# Mutating a minibinder against a D-isomer specific 2-hydroxyacid dehydrogenase domain

The target is the D-isomer specific 2-hydroxyacid dehydrogenase NAD-binding domain-containing protein from a Gemmatimonadota bacterium.

Target sequence: MRYQSWLNAPVTPDEIEKEIFVECPLPHPGFFMRSGAVREVGGYRDLGWPEDYDLLLRIWRSGGRLGKIPAVLLRWREAPTRLSRTDKRYSLDAFRRCKVHHLVCAFPEVANGVLIWGAGRVGKSFGRELARVGVPVVAYAEVNPRKIGQNIHGAPVLSADEALGLDDVFHLASVGQEGVRQMLRGLLSRAGRGELRDFVAVA

Starting binder: MEVSLPASDYEVTVRLSEERAGLEVSARVEGDWLVIKIGGSIIELHPALFEEPETVFFLSFSDGSPVLITVRRLRR

In silico complex, binder last:
Amino acid sequence: MRYQSWLNAPVTPDEIEKEIFVECPLPHPGFFMRSGAVREVGGYRDLGWPEDYDLLLRIWRSGGRLGKIPAVLLRWREAPTRLSRTDKRYSLDAFRRCKVHHLVCAFPEVANGVLIWGAGRVGKSFGRELARVGVPVVAYAEVNPRKIGQNIHGAPVLSADEALGLDDVFHLASVGQEGVRQMLRGLLSRAGRGELRDFVAVA
Amino acid sequence: MEVSLPASDYEVTVRLSEERAGLEVSARVEGDWLVIKIGGSIIELHPALFEEPETVFFLSFSDGSPVLITVRRLRR
């Protein structure tokens, strides 16, 4: 590939941070730059989850600001290689464990209980990991009428209106489609909740 | 695997996944750009990226393998 700069519009640190718990922002070709006074947060850690994602989250938690490198300032020519990523430290479960660990560390209110938007497989998987580390899952939220009223491990599935009415819970957006994620962000923001303060997208 | 190299007024630290630990790493400044070679791959970073005393770049090869590059200015 001869055009080695990756294609992009400029992305602010605020925009990047909203995606930091959705997926590792280092997919190829992904580029980040920390700006400001840089303090070393340590190196990679071998904790059974993705080392690079863990390091990125530690930099962000320490006040590091993430940015996307403007394409004109980076050139990359990659040689062919036979590498592949089959390490179980990069499984979906390992990513989820890393996310939940850092959510608890970054947002003290998470320990008091969470509401998970999305009662599908991904949302239930987050609910299981949260419960495993001692975080109460108060409820799930859905717009699908067939799921509303169900019970998942003791937590009711609420309508969107019911979920928006809950105070004293941290909201997790666990919806996989970008369009649905953006709609949910809009819904929560219009209800007065701050992203990276009162809710976080995790999927 | 981690390698620290001088390049003009910079100290460049490259951290690679274990799958790439055997690759040779070099760094030098060419025409104002910082040129980092990792095996046969070449990464070029423009000096406008180094406003801070230390800047950390999170990059990924096309196969998803991470590479972390820390660029520290040696003088002020």

All structures and effects on binding described here are computed predictions, best read as plausible guesses, and none has been measured.

## Trp33→Gly

This mutation is predicted to be harmless, and the starting binder remains the working design. The binder's Trp33 lies against target Leu73, Leu74 and Arg75, whereas glycine makes no lasting contact. Binder Ala48 also leaves target Leu73, while binder Leu59 picks up target Leu74. Evidently a large side chain can sit at the interface without being essential.

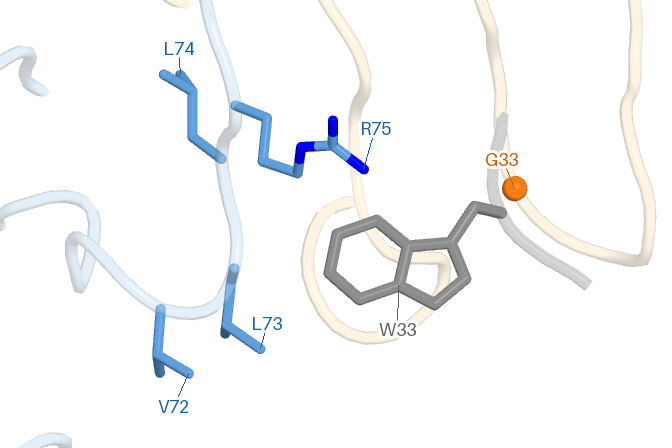
Trp33→Gly beside target Leu73, Leu74 and Arg75, with the old side chain in gray, the new residue in orange and target residues in blue. Only one of the repeated predictions is pictured each time, with dashes for its possible hydrogen bonds; the text counts only contacts that most of the models share.

## Ile42→Ser

The mutant comes out ahead in the prediction and becomes the working design. Either residue forms a backbone hydrogen bond with target Arg77, so the strand pairing is unchanged. Elsewhere, binder Arg20 gains a hydrogen bond to target Thr81. That may contribute, but the contacts at position 42 do not explain the gain.

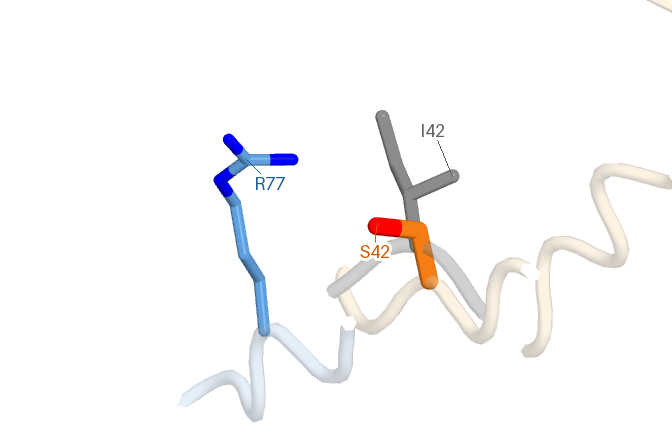
Ile42→Ser beside target Arg77.

## Phe58→His

Histidine here is predicted to be harmful, so phenylalanine stays. The binder's Phe58 rests against target Asp52, Leu55 and Leu56. Histidine keeps the Asp52 contact and a backbone hydrogen bond to target Phe31, but trades those leucines for target Leu26 and Tyr44, hydrogen-bonding to the latter. Binder Arg20 also loses its bond to target Thr81. A smaller, polar ring probably suits this greasy patch less well.

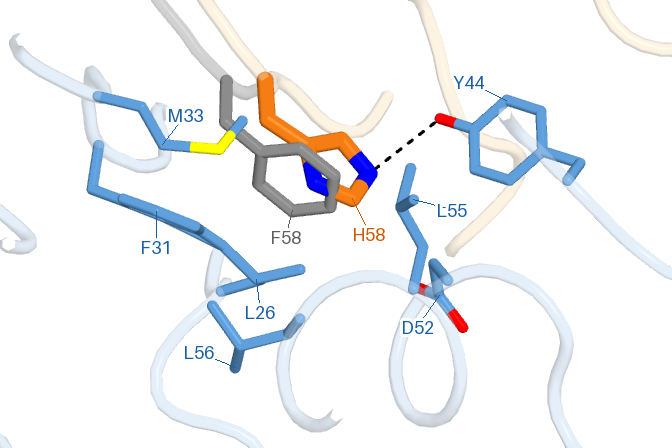
Phe58→His among target Leu26, Phe31, Tyr44, Asp52, Leu55 and Leu56.

## Glu19→Arg

This charge reversal comes out far ahead in the prediction and is carried forward. The binder's Glu19, in a loop, touches target Leu83 but sits near the similarly negative target Glu51. Arginine forms a salt bridge with that glutamate and a hydrogen bond to target Tyr90, while binder Ser60 gains contact with target Leu26. Turning repulsion into attraction likely outweighs the cost of approaching the positive target Arg89.

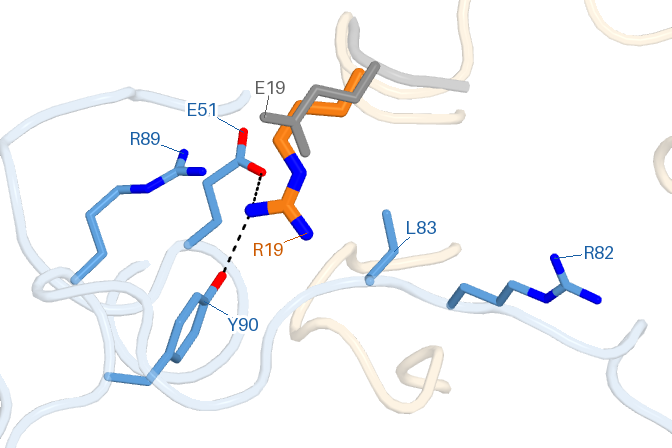
Glu19→Arg near target Glu51, Leu83, Arg89 and Tyr90.

## Ser62→Gly

The prediction finds this mutation harmless but no better, and the working design keeps serine. The binder's Ser62 hydrogen-bonds to target Glu78 through both backbone and side chain. Glycine retains the backbone bond, suggesting that the hydroxyl adds little.

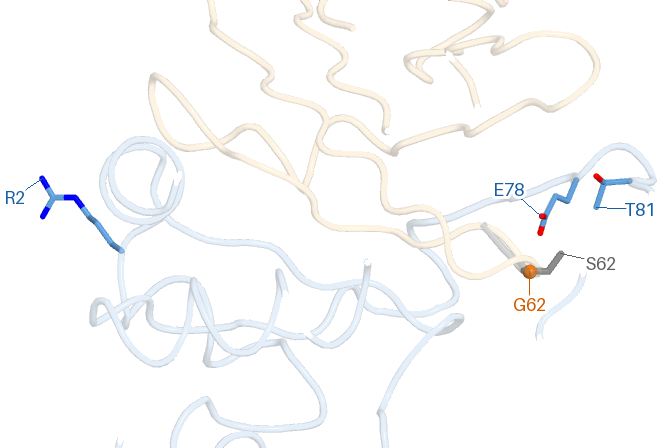
Ser62→Gly beside target Glu78.

## Gly64→His

Predicted to be helpful, this mutation joins the working design. The binder's Gly64 offers only a backbone hydrogen bond to target Asp52. Histidine preserves it, bonds to Asp52 through its side chain too, and nestles against target Pro50, Tyr90 and Phe95. Binder Leu59 also gains target Leu74. The ring seems to fill unused space, matching both the acid and the aromatic residues around it.

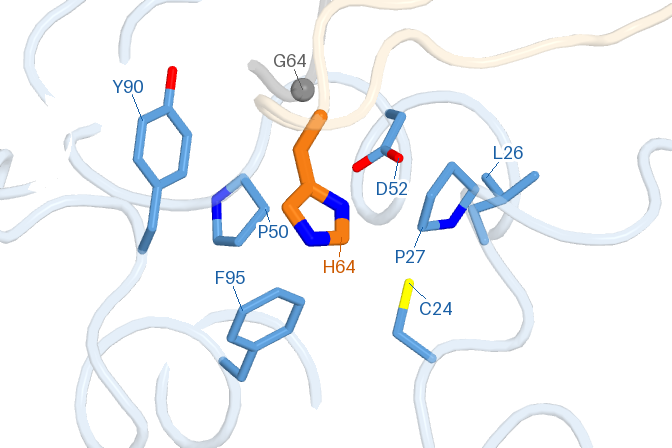
Gly64→His among target Pro50, Asp52, Tyr90 and Phe95.

## Phe61→Leu

The leucine mutant falls behind in the prediction and is set aside. Like the binder's Phe61, it touches target Trp76 and Glu78. The losses are nearby: binder Ile43 leaves target Trp76, and binder Phe58 and Ser60 leave target Leu26. The broad aromatic ring may help seat the surrounding strands.

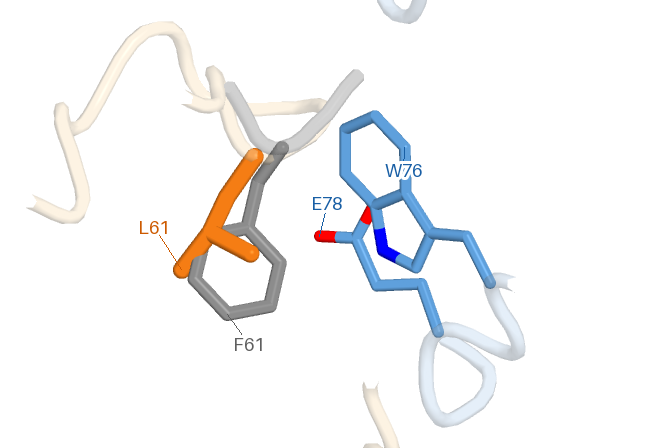
Phe61→Leu beside target Trp76 and Glu78.

## Ser41→Met

This mutation is predicted to be harmful and is dropped. The binder's Ser41 touches target Glu78 and hydrogen-bonds to the backbone of target Ala79. Methionine gives up both and leans on target Trp76, which loses its contact with binder Ile43. The longer side chain may disturb a close local fit.

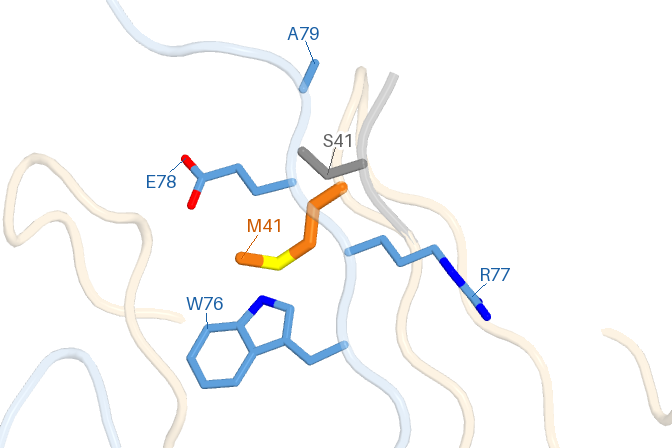
Ser41→Met near target Trp76, Glu78 and Ala79.

## Leu68→Glu

Glutamate comes out far behind in the prediction, so leucine is retained. The binder's Leu68 meets target Leu55, a contact replaced in the mutant by a backbone hydrogen bond to target Tyr44. The wider interface shifts too: binder Val56 leaves target Met33, binder Glu44 loses its salt bridge to target Arg77, and new contacts form with target Arg34. A charge on this hydrophobic patch probably unsettles how the binder sits.

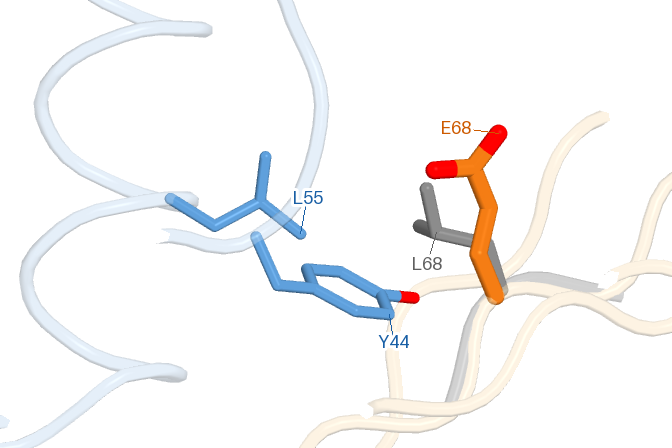
Leu68→Glu near target Tyr44 and Leu55.

## Glu44→Asp

Shortening this acid is predicted to be harmless, and the working design is unchanged. The binder's Glu44 forms salt bridges with target Arg75 and Arg77. Aspartate loses them but still touches Arg75 and pairs with its backbone. Here the strand pairing appears to matter more than the salt bridges.

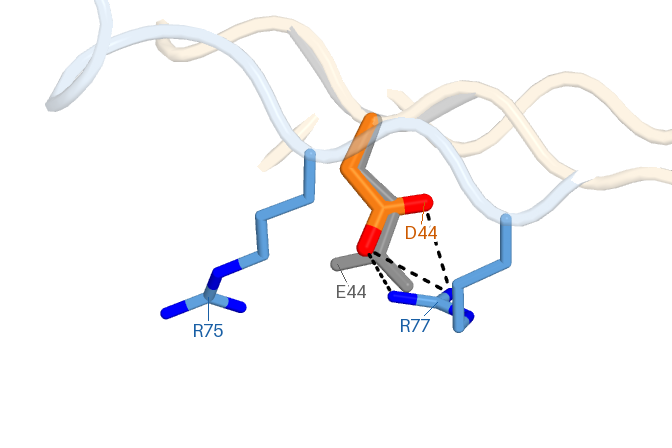
Glu44→Asp beside target Arg75 and Arg77.

## Leu59→Gln

The prediction marks glutamine as very harmful, and it is not kept. The binder's Leu59 sits against target Leu74 and Trp76. Glutamine keeps Trp76, touches target Pro29 and hydrogen-bonds to the backbone of target Pro27, but loses Leu74. Other contacts reshuffle, with binder Ala48 leaving target Leu73 and binder Val56 leaving target Met33. A new hydrogen bond apparently cannot repay the loss of a snug hydrophobic fit.

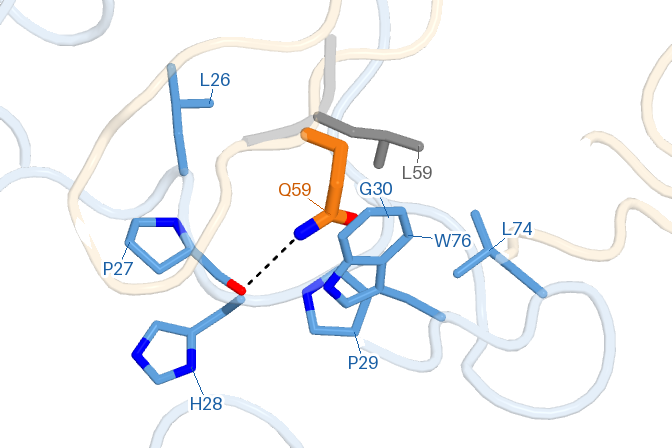
Leu59→Gln among target Pro27, Pro29, Leu74 and Trp76.

## Leu59→Trp

Tryptophan comes out behind in the prediction, though by less than glutamine, and leucine again stays. It too keeps target Trp76 and loses target Leu74. Binder Ala48 leaves target Leu73, and binder Glu54 and Val56 leave target Ser35, despite gains elsewhere. Together, these mutants suggest that position 59 needs leucine's size and shape as well as its hydrophobicity.

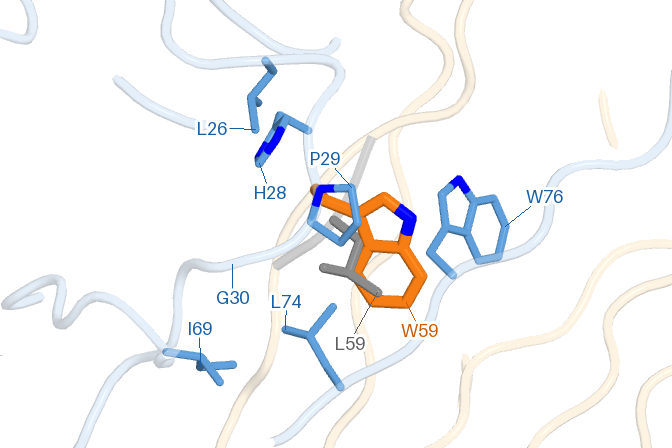
Leu59→Trp near target Leu74 and Trp76.

## Glu51→Asp

This mutant comes out level in the prediction and is not adopted. The binder's own Glu51 touches target Tyr3, while the shorter aspartate has no consistent partner. Binder Glu54 meanwhile gains a salt bridge to target Arg39. The Tyr3 contact seems dispensable, or at least easily offset.

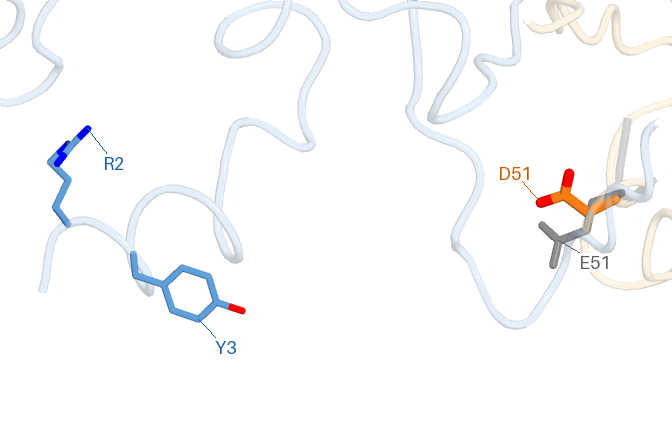
Glu51→Asp near target Arg2 and Tyr3.

## Ser41→Glu

Glutamate at this position is predicted to be harmful, so serine remains. It preserves serine's hydrogen bond to the target Ala79 backbone and adds one to target Trp76, but puts a negative charge beside target Glu78. Binder Phe61 loses contact with Glu78, and binder Ser62 loses its backbone bond to it. Repulsion may contribute, but since neutral methionine also falls behind, length is the likelier shared problem.

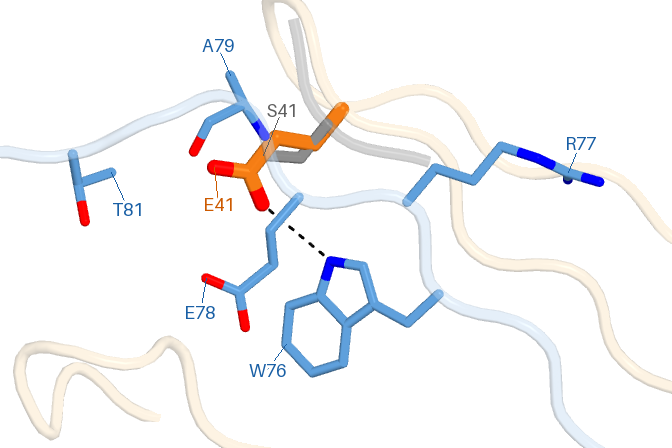
Ser41→Glu among target Trp76, Glu78 and Ala79.

## Glu18→Trp

Despite its bulk, tryptophan is predicted to be harmless, and the working design stands. The binder's Glu18 only grazes target Tyr44, and tryptophan merely brushes target Tyr44, Asp46, Glu51 and Arg89. Binder Glu52 gains a salt bridge to target Arg34 without a clear overall benefit. A large ring seems to offer little where it cannot settle against the surface.

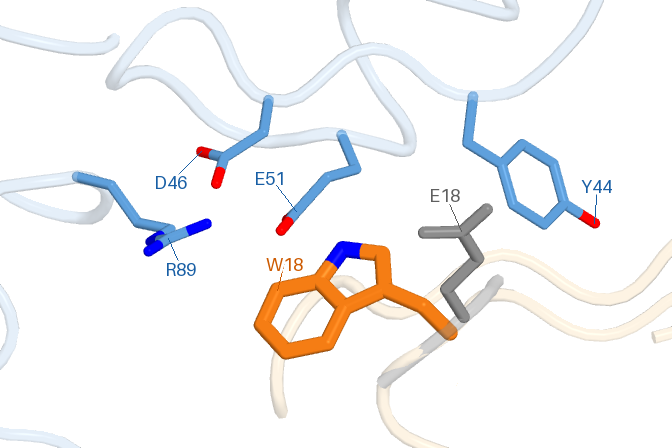
Glu18→Trp near target Tyr44, Asp46, Glu51 and Arg89.

## The final design

The best design combines Ile42→Ser, Glu19→Arg and Gly64→His. It comes out far ahead of the starting binder in the prediction, and its interface is modelled with confidence.

Final binder: MEVSLPASDYEVTVRLSERRAGLEVSARVEGDWLVIKIGGSSIELHPALFEEPETVFFLSFSDHSPVLITVRRLRR

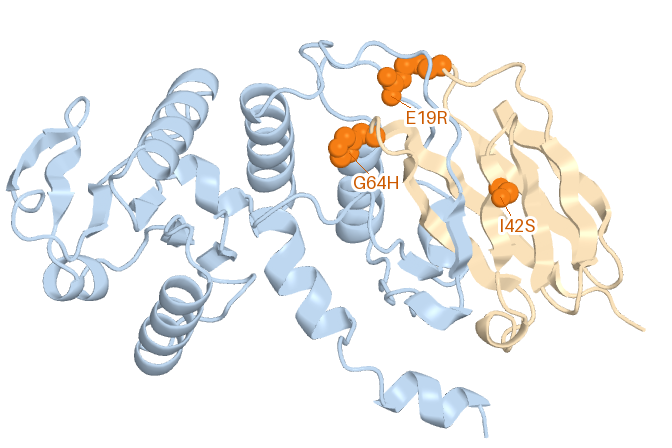
The whole final complex, with the target in pale blue, the binder in pale orange and side chains that differ from the start as orange spheres.

## What this target wants from a binder

The predictions favor hydrophobic side chains of the right shape on a framework of backbone hydrogen bonds. Binder residues 42, 44 and 46 pair with target Arg77, Arg75 and Leu73, while binder residues 56 and 58 pair with target Met33 and Phe31. On that framework, the favored binder places Phe58 and Leu68 against the patch around target Leu55, Leu59 against target Leu74 and Trp76, and Phe61 against target Trp76.

In the polar surroundings, the predictions favor arginine at binder position 19 facing target Glu51, histidine at 64 among target Asp52, Tyr90 and Phe95, and a small serine at 41. Serine is also preferred to isoleucine at 42, for unclear reasons. Binder positions 18, 33, 44, 51 and 62 each tolerate the one replacement tried.

They disfavor polar or charged residues at binder positions 58, 59 and 68, extra bulk at 41 or 59, leucine in place of the ring at 61, and an acid facing target Glu51.